Mutating a minibinder against a HutD-family protein

The target is a HutD-family protein from Peptoniphilus: MKFIKKEEFKDSNWSAGVTTEVFIYPEGASVGEKNFDFRISTATCKDKESVYTPYTGFYRYITPIDNVMNIESDGNKFTLDPFEVLFFDGNHSTKSSGDVRDFNLIYKKGQEAKMFSLNINNFDFKADKRAVIFNYDSELKVQGKDFEKFSAIYLEEEKVKIEGKGRIIICEF

The starting minibinder is: MSPIRVHIIIKESGIIFIVIELDYKKMTEEEKELAEKVIEAGREALRRDPNFGFILTKSEAAGELLDAATKGSKSKILTLDIT

The two are predicted to dock like this:
């Protein structure tokens, strides 16, 4: 397994906020070229309303992780509490409001991926293929070491034991 | 087809996913109120059980989500039409 620390994340600054890329696959892919199969990111926006760039040919999971998010996609309105996940077609007209940090998994149609959150208390997990587990704000340990806040672990066909009580986000792909 | 469907997916790991499939365009106002109650029930389950996952989706995307949620391990699925 591989720990991915906050210092390894790639930030992209833009006029309304910062997008932090947690993971992208395959290696060498980029969001600008849209040649990725899977991209995991977290972002903040200071505007009262965020209008999302369409991602034609992709599906998308989103969750707020610190505050309530109001999100509308293809005329359907949702109110999401922190760590509640919405799945939608990246090509749909989408906008959100709320002063939030969100967490995203965007993946290419034809691939298979899932993102979900769990409240855990000493948790055993096995990745069937690849997985990224994200810890936003929980006091957790893996192999007797701190699983740092605002960090991830990457797994390939392997098990992990997560010690402690908290909440995590799991992306499997 | 019902505009409110709930899928309960039980993984061999003990993880339980609640997928709430909603099609607001097909709902009456009474059905929209019912959808909010169903969503709140999912939230309560999430608060009570540490191995409980919760996902909202629009009906048109539900098949893709369900395929992804059940792939890779043995799963049992229960589907409920709420309306």
């Amino acid at each position: 397994m591989k720990f991915i620390k906050k210092e390894e994340f790639k930030d992209s600054n833009w006029s309304a906020g910062v997008t932090t890329e947690v993971f992208i696959y395959p290696e060498g892919a980029s969001v600008g070229e849209k040649n990725f199969d899977f991209r995991i990111s977290t972002a903040t926006c200071k505007d009262k309303e965020s209008v999302y760039t369409p991602y034609t040919g992709f599906y998308r999971y989103i969750t707020p992780i610190d505050n309530v998010m109001n999100i509308e996609s293809d005329g359907n309105k949702f109110t999401l509490d922190p760590f509640e996940v919405l799945f939608f077609d990246g090509n749909h007209s989408t906008k959100s409001s709320g002063d939030v940090r969100d967490f995203n998994l965007i993946y290419k149609k034809g691939q298979e991926a899932k993102m979900f959150s769990l409240n855990i208390n000493n948790f055993d997990f096995k990745a069937d293929k690849r997985a990224v587990i994200f810890n936003y704000d929980s006091e957790l340990k893996v192999q007797g070491k701190d699983f740092e806040k605002f960090s991830a672990i990457y797994l390939e066909e392997e098990k992990v034991k997560i010690e402690g009580k908290g909440r995590i986000i799991i992306c499997e792909f | 087809m019902s505009p409110i469907r709930v899928h309960i997916i039980i993984k061999e790991s003990g993880i339980i996913f609640i997928v709430i499939e909603l099609d607001y365009k097909k709902m009456t106002e009474e059905e929209k109120e019912l959808a909010e109650k169903v969503i709140e029930a999912g939230r309560e389950a999430l608060r009570r059980d540490p191995n409980f996952g919760f996902i909202l989706t629009k009906s048109e995307a539900a098949g893709e989500l369900l395929d992804a949620a059940t792939k890779g391990s043995k799963s049992k699925i229960l589907t409920l039409d709420i309306t």

Every structure and outcome here is a computed prediction, not a measurement.

Q: The starting design is the first template, the running best on which each mutation is made. Its loop residue Pro50 only grazes target Asn119. What does P50I do?

A: It is predicted to be harmful, so the template stays. The design has no reliably modelled pose, which leaves no contacts to explain the result.

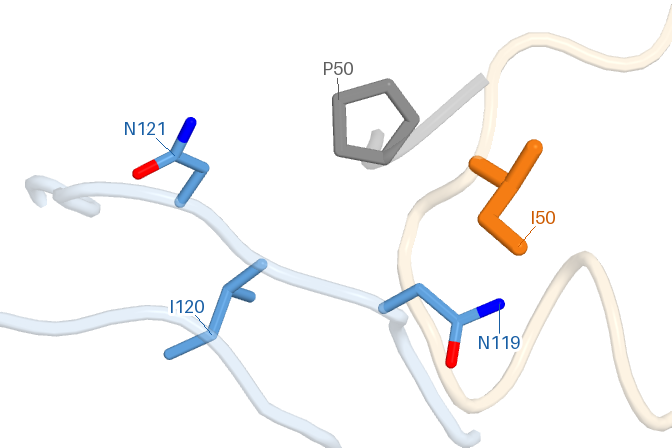
P50I laid onto the template's pose, with the old side chain gray, the new one orange, and target Asn119, Ile120 and Asn121 blue. The close-ups each come from a single predicted structure, whose polar contacts are dashed; the discussion ignores those that don't recur across predictions.

Q: Glu64, in the binder's second helix, rests against target Tyr59 and Phe87. How does E64A fare?

A: The mutation is predicted to be harmless, but brings no gain and is not kept. Alanine touches the same rings, which suggests that this contact needs neither glutamate's length nor its charge.

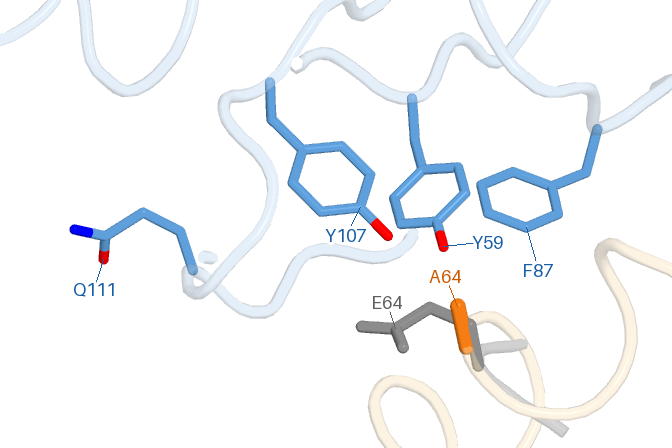
E64A beside target Tyr59, Phe87, Tyr107 and Gln111.

Q: Leu22, in the binder's second strand, just brushes target Phe78. What follows from L22F?

A: A harmful effect is predicted, and leucine stays. The new ring packs against target Phe78, but binder Tyr24 loses its own contact there, and binder Leu46 loses a backbone hydrogen bond to target Asn119. The larger side chain may crowd its neighbours.

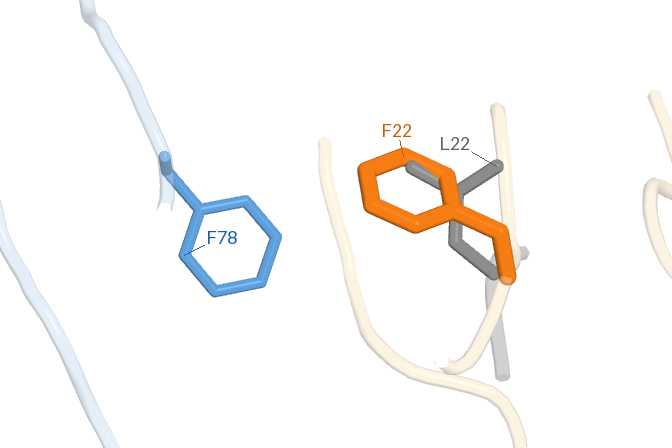
L22F beside target Phe78.

Q: Arg43, in the binder's first helix, forms salt bridges with target Asp81 and Glu84 and hydrogen-bonds to the backbone of target Thr79. What happens with R43L?

A: This is predicted to be very harmful and is dropped. The design cannot be placed on the target with confidence, probably because a leucine side chain offers this acidic patch neither positive charge nor a hydrogen-bond donor.

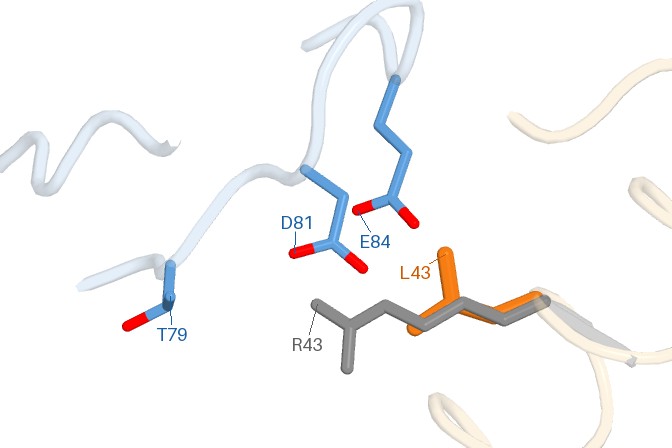
R43L laid onto the template's pose, with target Thr79, Asp81 and Glu84.

Q: Ala69, in the binder's second helix, makes marginal contact with target Lys114. What does A69I bring?

A: It is predicted to be very helpful, and this design becomes the template. Isoleucine still hardly reaches Lys114. Elsewhere, binder Lys58 gains packing with target Phe78 and a hydrogen bond to target His92, while binder Lys11 no longer sits near the like charge of target Lys114. The added bulk may settle the helix differently, though the local contacts do not explain the gain.

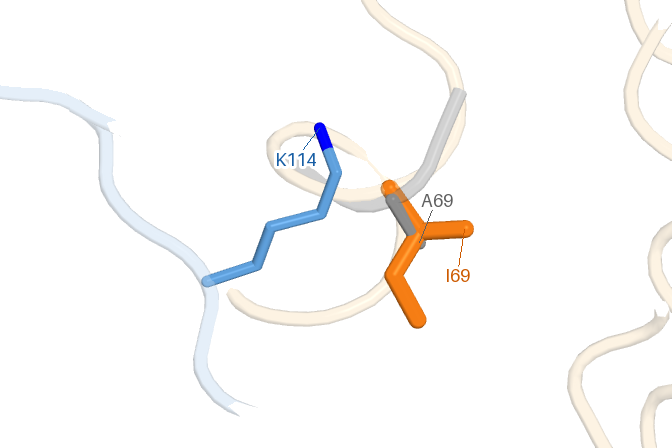
A69I next to target Lys114.

Q: Ile15, in the binder's second strand, lies against target Phe116, Leu118 and Phe123. How does I15N compare?

A: The prediction is strongly harmful, so isoleucine remains. Asparagine holds no stable contact with the target, and binder Lys11 is again near target Lys114. A polar amide is probably a poor partner for this hydrophobic patch.

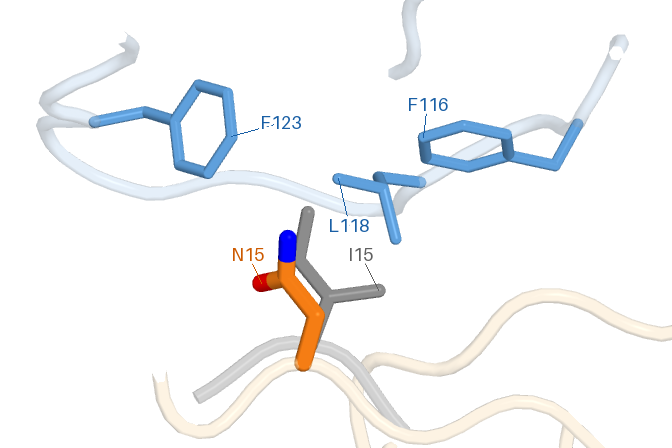
I15N with target Phe116, Leu118 and Phe123.

Q: What about I15V, which shortens the binder side chain facing that same patch by one carbon?

A: It is predicted to be harmful, though less so, and is set aside. Valine keeps target Leu118 but loses Phe116 and Phe123, and binder Lys58 lets go of target Phe78 and His92. Position 15 appears to need reach as well as hydrophobicity.

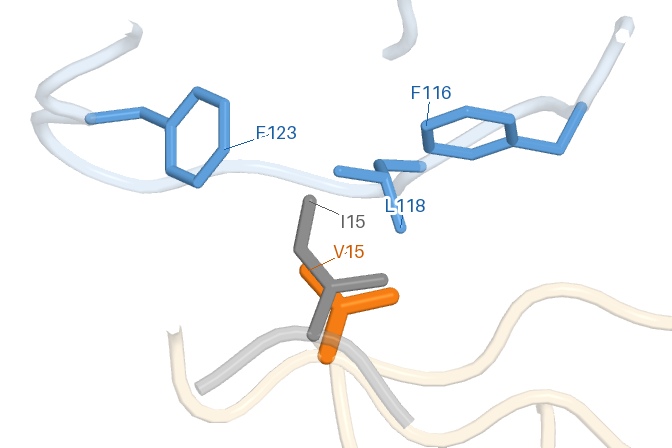
I15V with target Phe116, Leu118 and Phe123.

Q: Leu46, in the binder's first helix, hydrogen-bonds through its backbone to target Asn119. What is the effect of L46V?

A: The mutation is predicted to be helpful and joins A69I in the template. Valine only skims Asn119, and the hydrogen bond is gone, so the contacts do not account for the improvement.

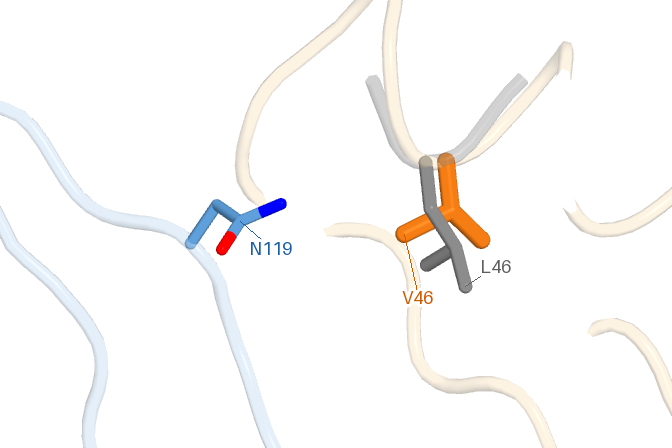
L46V near target Asn119.

Q: The backbone of Ala68, in the binder's second helix, hydrogen-bonds to target Lys114. How does A68P turn out?

A: A very harmful change is predicted, and alanine stays. Proline keeps the bond and adds packing against target Ala113, while binder Phe17 loses contact with target Lys114. Proline lacks the amide hydrogen that helps hold a helix together, so strain within the binder is a plausible cause.

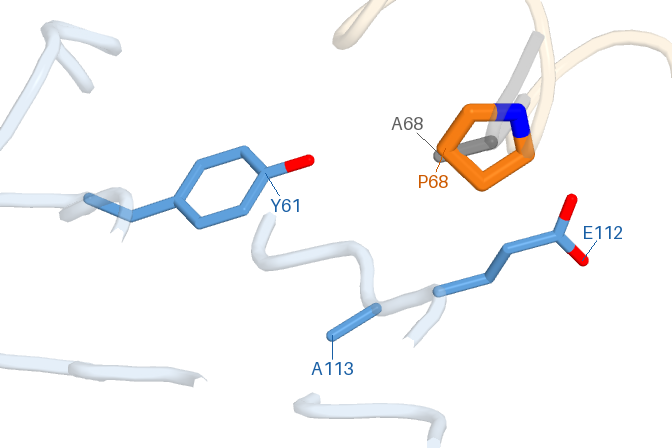
A68P with target Tyr61, Glu112 and Ala113.

Q: Lys58, in the binder's third strand, meets the target through a salt bridge with Asp74, a hydrogen bond to His92 and packing against Asn76 and Phe78. What does K58P do?

A: It is predicted to be helpful and is carried forward. Proline gives up the polar bonds, keeps the packing and adds target Phe88. Binder Tyr24 trades target Phe78 for Lys77, bonding to its backbone. A compact, rigid ring may suit this aromatic surface better than a flexible lysine.

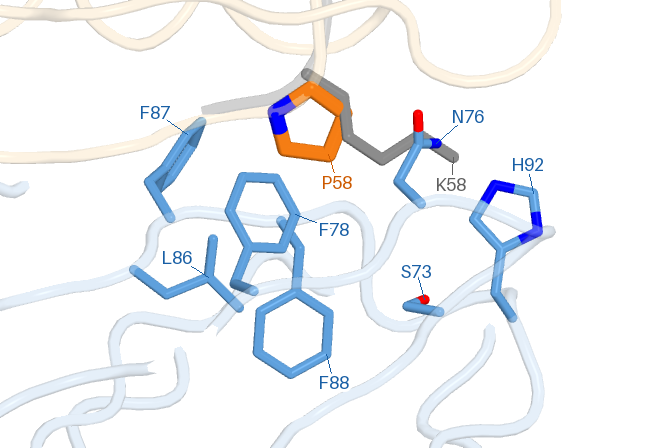
K58P among target Ser73, Asn76, Phe78, Leu86, Phe87, Phe88 and His92.

Q: Leu65, in the binder's second helix, sits against target Tyr61 and Phe87. What comes of L65Q?

A: Harmful is the prediction, and the template is unchanged. Glutamine touches the same rings and adds a hydrogen bond to Tyr61, but binder Tyr24 loses target Lys77, and binder Pro58 loses target Asn76. The new bond may not repay the cost of shielding an amide from water.

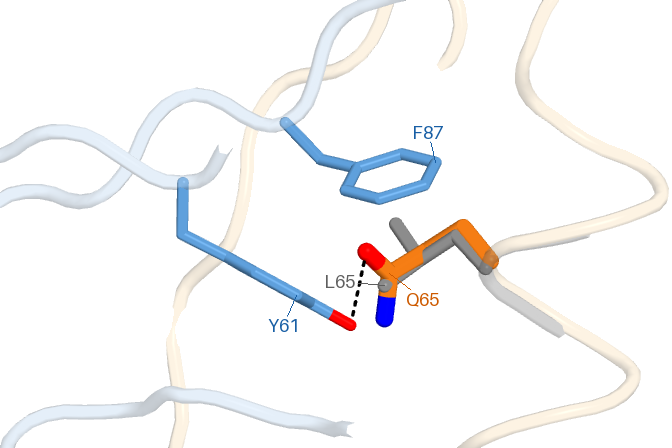
L65Q beside target Tyr61 and Phe87.

Q: The binder's loop residue Lys25 forms a salt bridge with target Asp74. How does K25L fare?

A: It is predicted to be harmless and is not adopted. Leucine exchanges the bridge for contact with target Gly75. Salt bridges exposed to water often contribute little, which may be the case here.

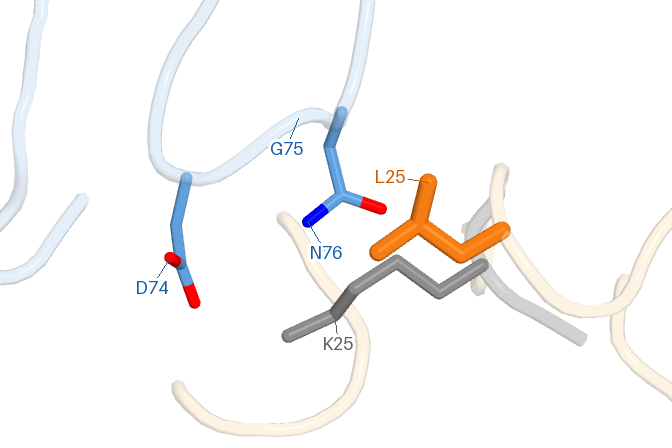
K25L with target Asp74, Gly75 and Asn76.

Q: In the current template, binder Pro50 lightly touches target Asn119 and Ile120. What happens with P50K?

A: The predicted effect is neutral, so proline stays. Lysine lies along target Asn119, Ile120 and Asn121 without benefit. Proline thus seems replaceable, and the P50I result may reflect isoleucine itself or the earlier template.

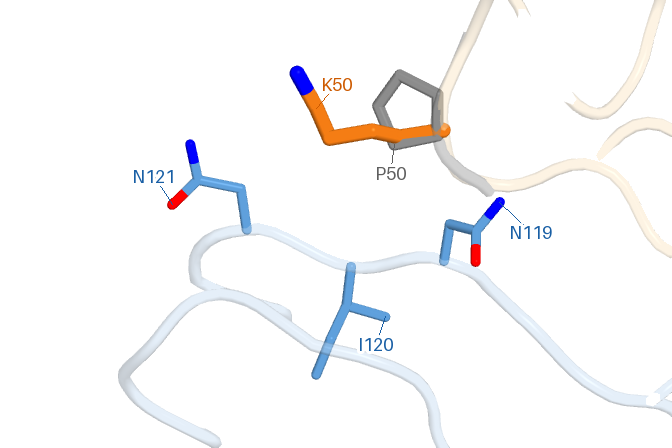
P50K with target Asn119, Ile120 and Asn121.

Q: Tyr24, in a binder loop, packs against target Asn76 and Lys77, with hydrogen bonds involving backbone atoms to each. What does Y24N change?

A: The swap is predicted to be harmless, and the template stands. Asparagine preserves the hydrogen bonds and the Asn76 contact, losing only the packing against Lys77. The aromatic ring therefore looks dispensable in this template.

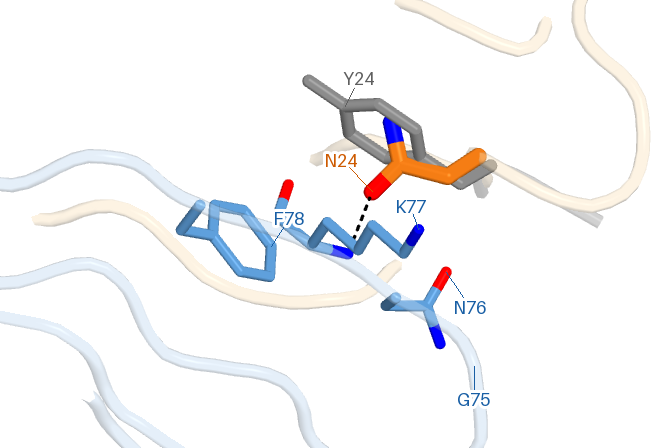
Y24N near target Gly75, Asn76, Lys77 and Phe78.

Q: Binder Arg43 still pairs with target Asp81 and Glu84 and bonds to the backbone of Thr79. How does R43Y compare?

A: It is predicted to be very harmful and is discarded. Tyrosine leans on the acidic residues but makes neither the salt bridges nor the backbone bond. Packing apparently cannot replace these polar interactions.

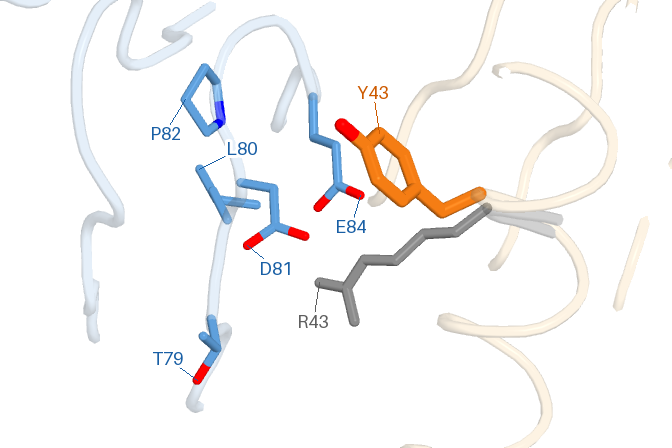
R43Y with target Thr79, Leu80, Asp81, Pro82 and Glu84.

Q: And R43M, which sets a long, flexible binder side chain against the same acidic patch?

A: Again a strongly harmful effect is predicted, and arginine stays. Methionine retains only the packing against target Glu84. All the replacements tried here are uncharged, which points to arginine's charge and hydrogen bonding as what matters.

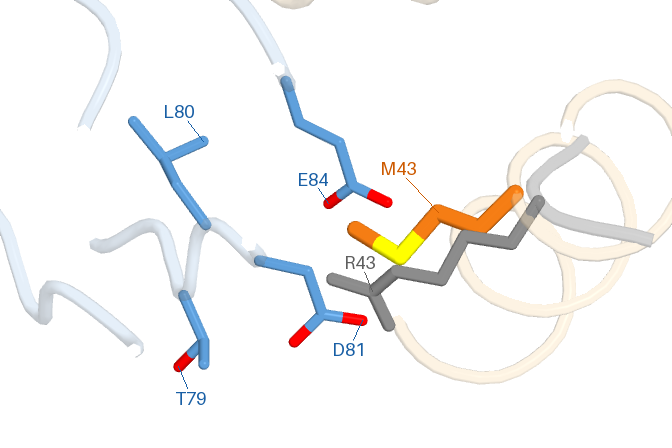
R43M with target Thr79, Leu80, Asp81 and Glu84.

Q: Thr57, in the binder's third strand, touches target Phe87 and hydrogen-bonds to its backbone. What follows from T57M?

A: This mutation is predicted to be harmful and is left out. Methionine keeps the packing but not the bond, and binder Pro58 loses target Asn76 and Phe78, although binder Glu64 gains a hydrogen bond to target Tyr107. Threonine's hydroxyl probably helps hold the strand close.

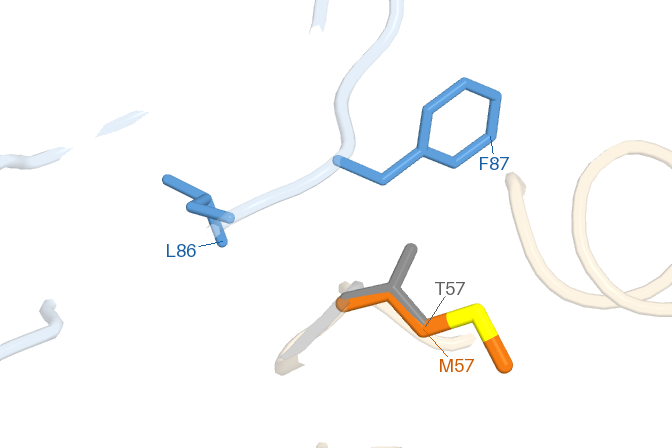
T57M beside target Leu86 and Phe87.

Q: The binder's loop residue Asp23 scarcely meets target Asn76. What does D23N do?

A: It is predicted to be harmless and is not retained. Asparagine is just as peripheral, so the charge seems unimportant. Binder Tyr24 loses its bond to the backbone of target Lys77 at no evident cost.

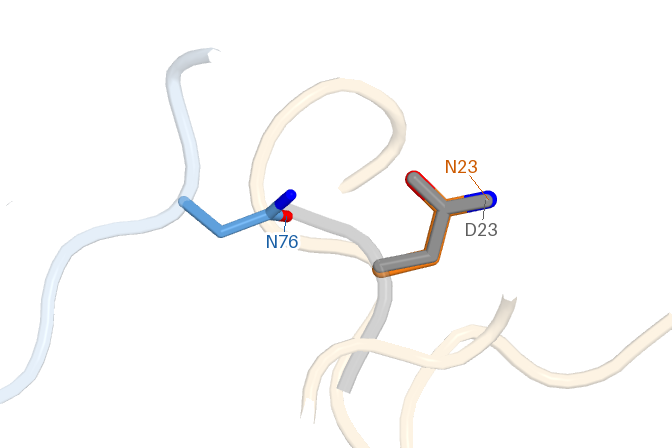
D23N near target Asn76.

The best design overall carries L46V+K58P+A69I and is predicted to be far better than the start: MSPIRVHIIIKESGIIFIVIELDYKKMTEEEKELAEKVIEAGREAVRRDPNFGFILTPSEAAGELLDAITKGSKSKILTLDIT

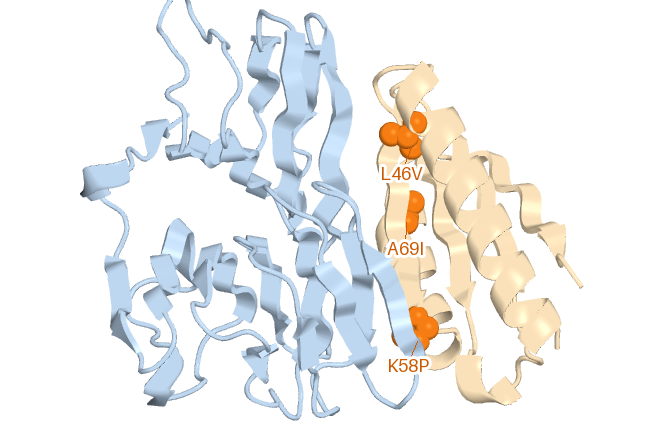
The final complex, with the target pale blue, the binder pale orange and the side chains that differ from the start as orange spheres.

Against this target, the predictions favor a binder strand that pairs with the target's own, as binder Leu56 does through backbone hydrogen bonds to target Val85 and Phe87. Along that strand they favor a small hydrogen-bonding threonine at 57 and a compact proline at 58, near target Phe78 and Phe88. Binder position 43 does best with arginine facing target Asp81 and Glu84. Hydrophobic side chains are preferred at binder position 15, long enough to reach target Phe116 as well as Leu118, and at 65, against target Tyr61 and Phe87. Binder Val46 and Ile69 are also favored, for reasons their direct contacts leave unclear.

The predictions tolerate the mutations tried at binder positions 23, 24, 25 and 64, and lysine at 50. They disfavor an uncharged residue at 43, polar amides at 15 or 65, proline in the helix at 68, extra bulk at 22 or 57, and isoleucine at 50.